Mutating a minibinder against gamma-glutamylcyclotransferase

The starting design is a helical minibinder of 77 residues that lies mainly against strands of its target, a gamma-glutamylcyclotransferase from Hyphomicrobiales.

Starting design: MKEAINLVQSFFSNNGIEFPYKYLEPIFKLADGMPDKTEAKKLLDAIKAGKSFEEVIVAFAAFNDAVTEDQKEKEAQ

Target: MLYFAYGSNMHEADMARRCPGARVCGVARLDHHLIFINSEGYVAVGGTPGRSVHGVVWRLTARHVAVLDRYECVDRGLYRKRMLPVRLNGQTVMALVYAAGAIAEGQRPLSDHFRRAVRASALAWNLPPVYIARLDRLARNGFRR

The two are predicted to dock like this:
């Protein structure tokens, strides 16, 4: 199953530890969504016409999905699992996305782990510079309150 | 075609994954236009046979890959 990661699961070393044997497919774009900071200090995505989220697609097993469900706190309703179209290597593919469950946008600082992993991963994957600037603004605004 | 789409949508919903009909329908329309329907048949047969979540998502990945590869070949013309 294809999985679109836009947060800490873009980080290859962390993903290899969480989901051993998961295979990367490449950089992708989720259209008509906006990235924001939820009430727990992690990024989430919500439906927003004309906006885009950049990330990485992985190929997962059912066991990997079960592991990620626990990490994303699906049981608590922080995220919901959706199959969404993403642009990958010039093609539209269906991928699993952990989208915002209830919109719990807050003025909480981004976690240090998330800030380091997400920004570093965005640079390592060569995500668009304007998108990386968006992530930097998000980190500053959440950090600054 | 509607029966096939509903079968796949219900399978994902039963496993806690929302798969909007509006995204599933175009994939099946593309698959219907393909000469090779092997992966679509394998997917639907796996669901009808009550195969595990792992078995069905493997079949869905193969189906999704087949549709994607067909689109890539057509765009390369």
């Amino acid at each position: 199953m294809l999985y679109f990661a836009y947060g800490s699961n873009m980080h290859e070393a962390d993903m290899a530890r969480r989901c051993p044997g998961a295979r990367v497919c490449g950089v992708a774009r989720l259209d008509h969504h906006l990235i924001f900071i939820n009430s727990e200090g992690y990024v989430a995505v919500g439906g927003t016409p004309g906006r885009s989220v950049h990330g990485v697609v992985w190929r997962l097993t059912a066991r990997h999905v079960a592991v990620l469900d626990r990490y994303e706190c699906v049981d608590r309703g922080l995220y919901r699992k959706r199959m969404l179209p993403v642009r990958l290597n010039g093609q539209t593919v269906m991928a699993l996305v952990y989208a915002a469950g209830a919109i719990a946008e807050g003025q909480r600082p981004l976690s240090d782990h998330f800030r380091r992993a997400v920004r570093a991963s965005a640079l390592a994957w060569n995500l668009p510079p304007v998108y990386i600037a968006r992530l930097d603004r998000l980190a500053r605004n959440g950090f600054r309150r | 075609m509607k029966e096939a789409i509903n079968l796949v949508q219900s399978f994902f919903s039963n496993n806690g994954i929302e798969f909007p009909y509006k995204y599933l329908e175009p994939i099946f329309k593309l698959a219907d236009g393909m000469p090779d329907k092997t992966e679509a048949k394998k997917l639907l047969d796996a669901i009808k046979a009550g195969k595990s979540f792992e078995e069905v998502i493997v079949a869905f990945a193969a189906f999704n890959d087949a549709v994607t590869e067909d689109q890539k070949e057509k765009e390369a013309q």

The binder loop containing Glu18 forms backbone hydrogen bonds with target Lys81 and Met83. Nearby hydrophobic side chains cover target Met83 and Met94, while binder helix 4 runs from target Ala62 to Gln91. All structures and changes in binding described here are computed, and none has been checked by experiment.

The first trial makes P20E in the binder's loop, where proline only grazes target Arg82 and Met83. Would this make a poorer binder? No, the prediction is a better one. Glu20 forms a salt bridge with target Arg82, so the gain may come from pairing charges, from freeing the backbone of proline's constraint, or both. This variant becomes the current lead.

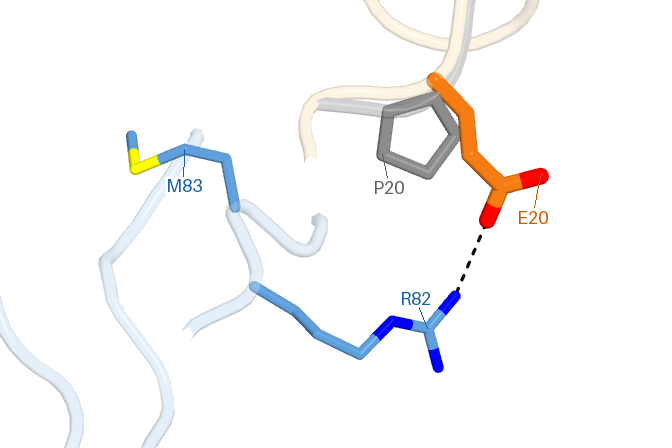
P20E beside target Arg82 and Met83, with the old side chain gray, the new one orange and target residues blue. Throughout, dashed lines are the polar contacts of just the one model drawn; some don't hold up in repeat predictions, and the text doesn't count them.

E20Q/T68S alters that glutamate and a helix 4 threonine that lightly touches target Gln91 and Val93. Which is predicted to bind more tightly, the variant or the current lead? Neither; they look equivalent, and the lead stays. Gln20 only brushes target Arg82, as Ser68 does target Gln91. The tie suggests that the salt bridge is not the whole reason P20E helps.

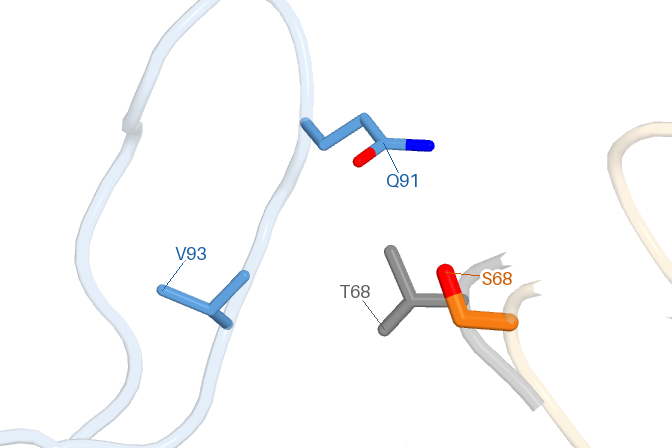
T68S with target Gln91 and Val93.

F19M/I57Y replaces loop residue Phe19, which rests on target Met83 and Met94, and helix 4 residue Ile57, which rests on target Met1 and Ala62. True or false: the variant would outperform the current lead? False, it is predicted to underperform. Tyr57 hydrogen-bonds to the backbone of target Met1 and Leu60, but Met19 loses target Met94, and binder Phe12 and Phe53 lose packing. That disruption may outweigh the new bonds, though neither mutation can be blamed separately.

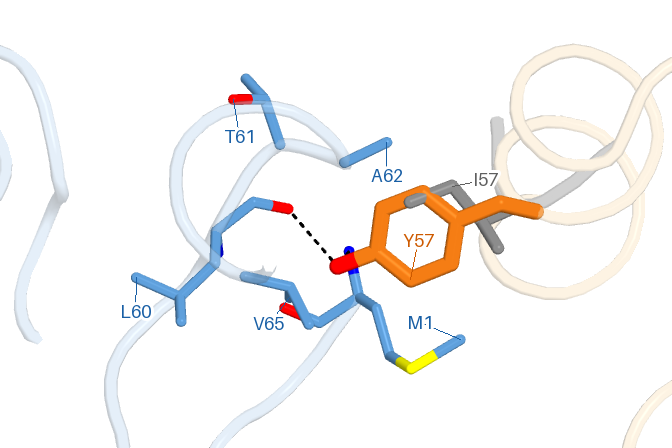
I57Y among target Met1, Leu60, Thr61, Ala62 and Val65.

I27N/N64K changes Ile27 in helix 2, packed against target Met94, and Asn64 in helix 4, just touching target Leu2 and Met94. The claim is that this binds better than the current lead. Agree or disagree? Disagree; predicted binding is far worse. The variant cannot be placed reliably on the target. Losing a hydrophobic side chain and adding a charge beside methionine could both be costly.

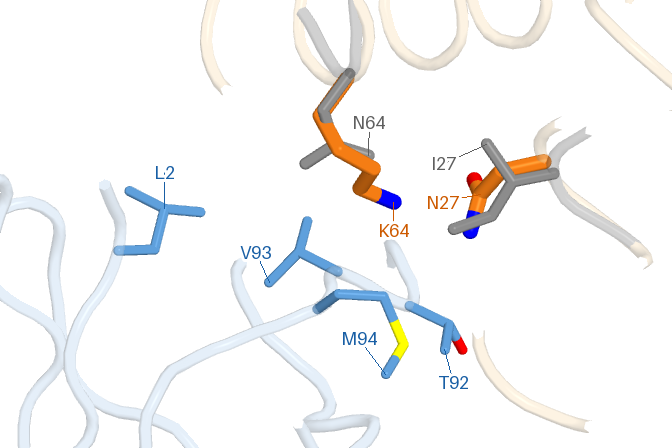
I27N/N64K laid onto the earlier design's pose, near target Leu2, Thr92, Val93 and Met94.

Suppose K22V/T68V is present. Binder Lys22, in helix 2, has no lasting target contact, and Thr68 skims target Gln91 and Val93. Would binding suffer? No, it is predicted to improve. Val68 packs against both of those residues, binder Asn64 hydrogen-bonds to the backbone of target Met94, and Val22 finds no steady partner. Trading threonine's hydroxyl for a methyl plausibly suits target Val93, although Val22 may contribute indirectly. Both mutations carry forward.

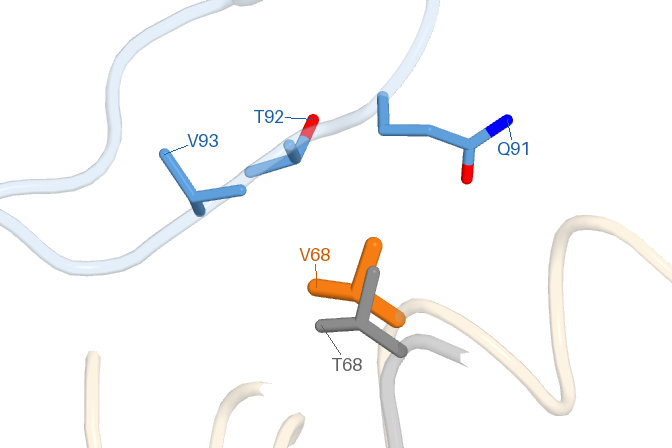
T68V with target Gln91, Thr92 and Val93.

E18D shortens the loop glutamate that forms salt bridges with target Arg80 and Arg82. Does the variant or the current lead bind more tightly? Neither, by prediction, so Glu18 stays. Asp18 loses the bridge to target Arg80 but keeps the other, along with the backbone bonds to target Lys81 and Met83. The longer reach appears dispensable.

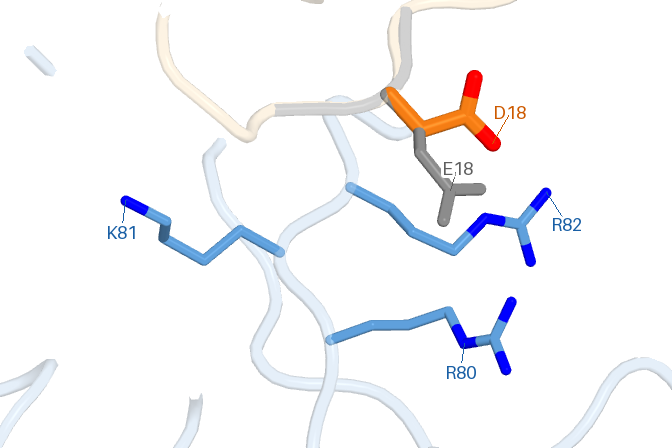
E18D with target Arg80, Lys81 and Arg82.

I17Q/I27Y replaces the loop isoleucine nestled among target Lys81, Arg82, Met83 and Leu96, and the helix 2 isoleucine on target Met94. True or false: this would beat the current lead? False, it is computed to fall far behind. Gln17 hydrogen-bonds to target Lys81 and Tyr27 to the backbone of target Thr92, while binder Phe53 leaves target Ala62. The new bonds may not repay placing an amide against hydrophobic residues or accommodating a bulky ring.

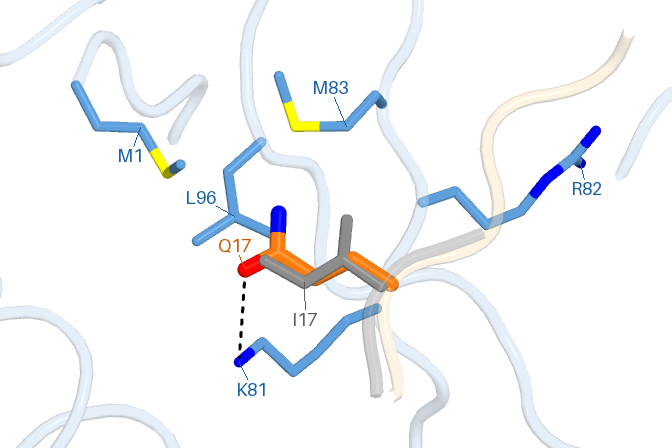
I17Q among target Met1, Lys81, Arg82, Met83 and Leu96.

E18D/F19L again shortens the glutamate facing target Arg80 and Arg82, and also replaces the ring on target Met83 and Met94. Would you agree that this makes a better binder? Disagree; it is predicted to bind worse. Asp18 keeps both salt bridges here, whereas Leu19 packs only against target Met83. Since E18D alone is neutral, the leucine, or its combination with aspartate, is the likely cause.

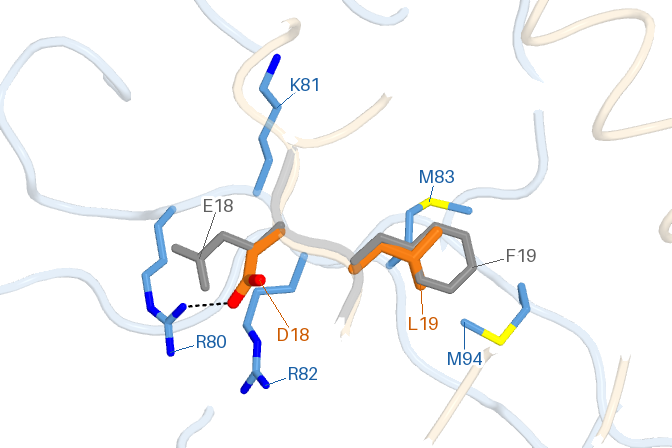
E18D/F19L with target Arg80, Lys81, Arg82, Met83 and Met94.

Suppose the binder carries S13A/A61S. Its Ser13, in helix 1, makes no steady target contact, and Ala61, in helix 4, scarcely reaches target Met1 and Arg59. Would it become a poorer binder? No, a better one is predicted. Ser61 hydrogen-bonds to the backbone of target Met1, adding a polar contact with little bulk. Ala13 has no regular partner but could stabilize its helix, so the credit cannot be assigned. Both join the current lead.

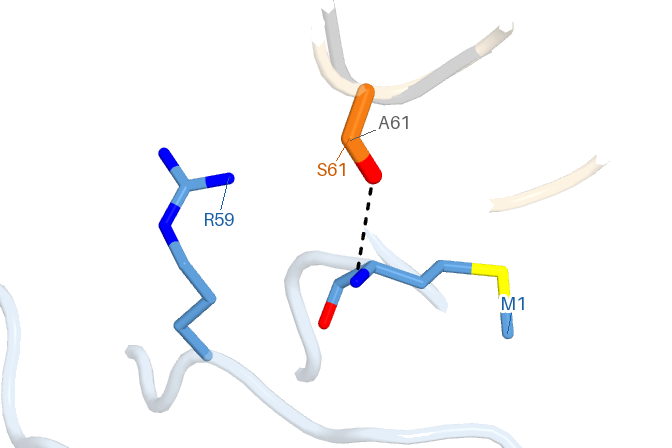
A61S with target Met1 and Arg59.

F19V puts a small branched side chain in place of the loop's ring on target Met83 and Met94. Which binds more tightly, this or the current lead? They are modelled as equivalent, and Phe19 stays. Val19 keeps only target Met83, and binder Tyr23 also loses target Met94, but binder Phe60 picks that residue up, perhaps compensating. A ring at position 19 thus seems optional, and lost packing alone does not explain the leucine result.

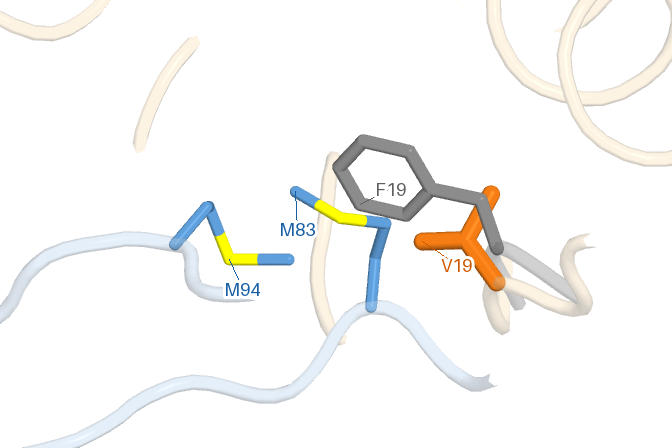
F19V with target Met83 and Met94.

E20T/I57F changes the loop glutamate paired with target Arg82 and the helix 4 isoleucine on target Met1 and Ala62. True or false: the variant would outperform the current lead? False, its predicted binding is much weaker. Thr20 hydrogen-bonds to target Arg82, and Phe57 spreads onto target Leu60, Thr61 and Val65. However, binder Phe12 shifts from target Met83 to Met1, and binder Ile17 and Phe19 lose some packing. As with tyrosine, a ring at 57 may unsettle the wider interface, though E20T could share the blame.

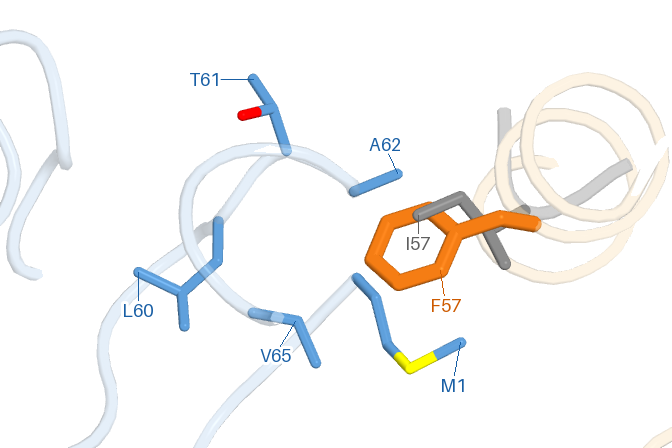
I57F among target Met1, Leu60, Thr61, Ala62 and Val65.

K2R/D32N alters residues in binder helices 1 and 2 that have no consistent contact with the target. The claim is that it improves on the current lead. Agree or disagree? Disagree; predicted binding is about equal, and neither mutation is kept. The new side chains do not engage the target either, which probably explains the tie.

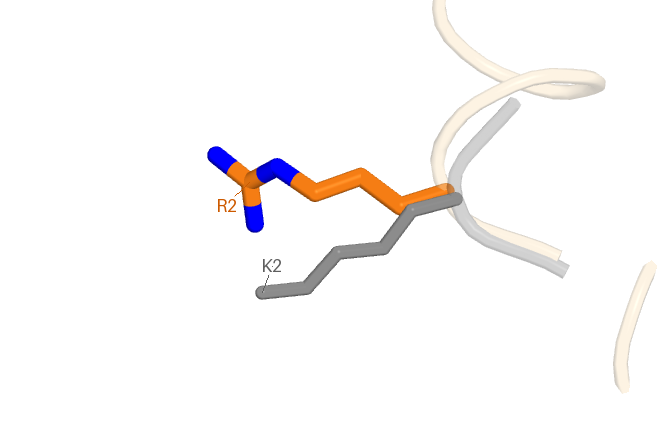
K2R, with no target residue near enough to draw.

Suppose F12I/I57L replaces the helix 1 ring on target Met83 and the helix 4 isoleucine on target Met1 and Ala62. Would the binder be poorer? Yes, far poorer by prediction. Leu57 keeps both partners, but Ile12 has no stable contact and binder Tyr23 loses target Met94. Losing the ring's reach is a plausible cause, although leucine's different branching may also matter.

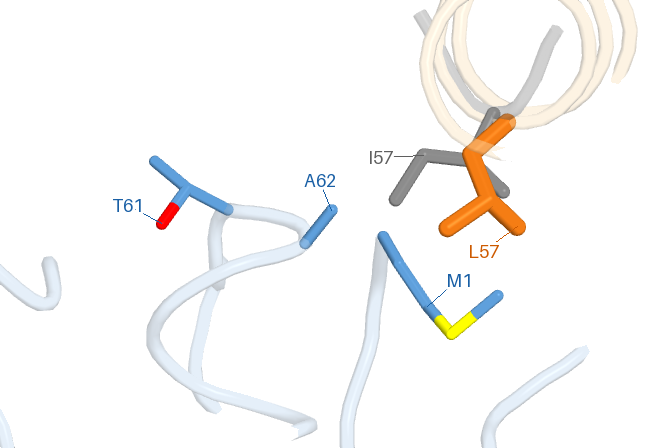
I57L with target Met1, Thr61 and Ala62.

Y23Q/N64K changes the helix 2 tyrosine lying on target Leu84, Pro85 and Met94, and the helix 4 asparagine grazing target Leu2, Val93 and Met94. Which is expected to bind more tightly, the variant or the current lead? The lead, by a wide margin. No dependable bound arrangement emerges, so contacts cannot explain the loss. Both trials containing N64K end this way, casting suspicion on lysine beside this hydrophobic patch, but each also removes a packing residue.

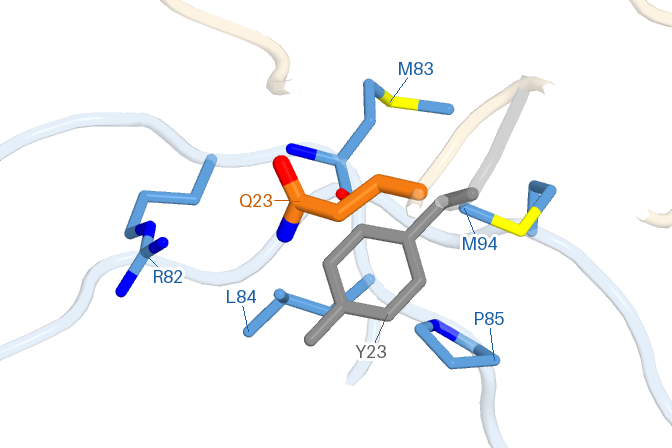
Y23Q laid onto the earlier design's pose, near target Arg82, Met83, Leu84, Pro85 and Met94.

I57M/S61K alters two helix 4 residues, the isoleucine on target Met1 and Ala62 and the serine bonded to the backbone of target Met1. True or false: this would surpass the current lead? False, it is predicted to do far worse. Met57 retains only target Met1. Lys61 loses serine's hydrogen bond and sits near target Arg59, whose salt bridge with binder Asp65 disappears. Repulsion between the positive charges probably contributes.

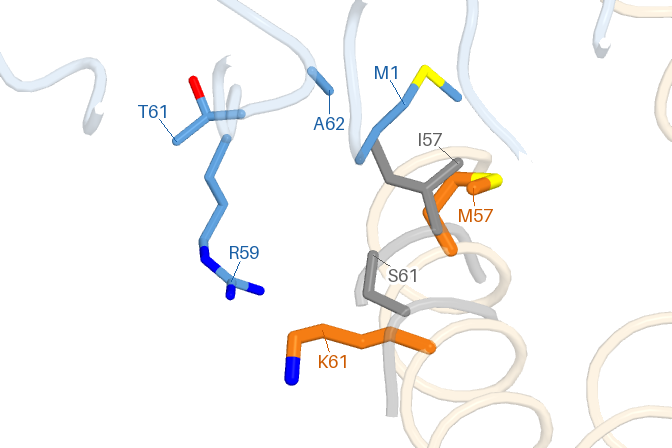
I57M/S61K with target Met1, Arg59, Thr61 and Ala62.

Y23H puts a smaller ring where the binder's tyrosine covers target Leu84, Pro85 and Met94. Would you agree that it binds better than the current lead? Disagree; the prediction is about even, and Tyr23 stays. His23 gives up target Leu84 but still lies against Pro85 and Met94, which appears to be enough.

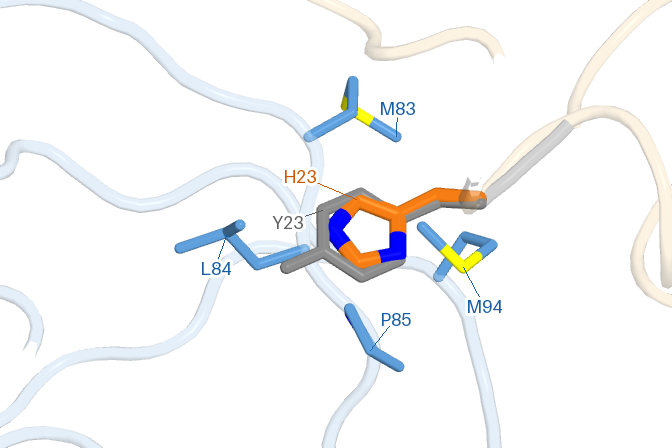
Y23H with target Met83, Leu84, Pro85 and Met94.

Suppose E18A trims the loop glutamate, which now packs against target Arg82 and forms a salt bridge with it. Would binding weaken? No, it is predicted to be about as good, and the lead is unchanged. Ala18 loses those side-chain contacts but preserves the backbone bonds to target Lys81 and Met83, suggesting that this position works mainly through its backbone.

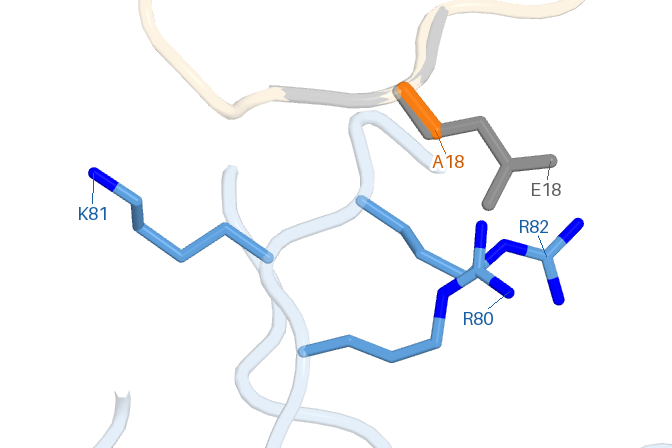
E18A with target Arg80, Lys81 and Arg82.

The best design overall carries S13A/P20E/K22V/A61S/T68V and is predicted to bind far better than the start, with a confidently modelled interface.

Final design: MKEAINLVQSFFANNGIEFEYVYLEPIFKLADGMPDKTEAKKLLDAIKAGKSFEEVIVAFSAFNDAVVEDQKEKEAQ

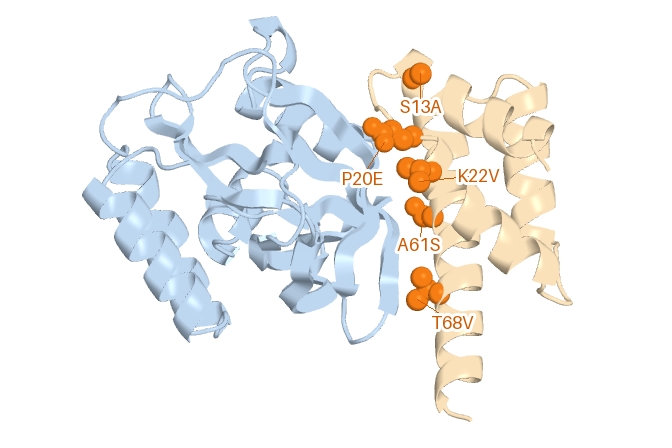
The whole final complex, with the target pale blue, the binder pale orange and side chains that differ from the start as orange spheres.

The predictions favor a binder that covers target Met83 and Met94 with hydrophobic side chains while pairing its loop backbone with target Lys81 and Met83. Binder Phe12, Ile17 and Ile27 look worth keeping, as does Ile57 against target Met1 and Ala62, although the evidence for each comes from paired mutations. Binder position 23 accepts tyrosine or histidine, and 19 accepts phenylalanine or valine, with leucine looking less suitable. Position 18 needs no charge, and 20 favors glutamate over proline, with glutamine apparently tolerated.

Along helix 4, the favored designs have a small hydrogen-bonding serine at 61, aspartate at 65 facing target Arg59, and valine at 68 against target Gln91 and Val93. The predictions argue for caution with lysine at binder positions 61 and 64, rings at 57, and polar replacements for the packing isoleucines, even where these add hydrogen bonds.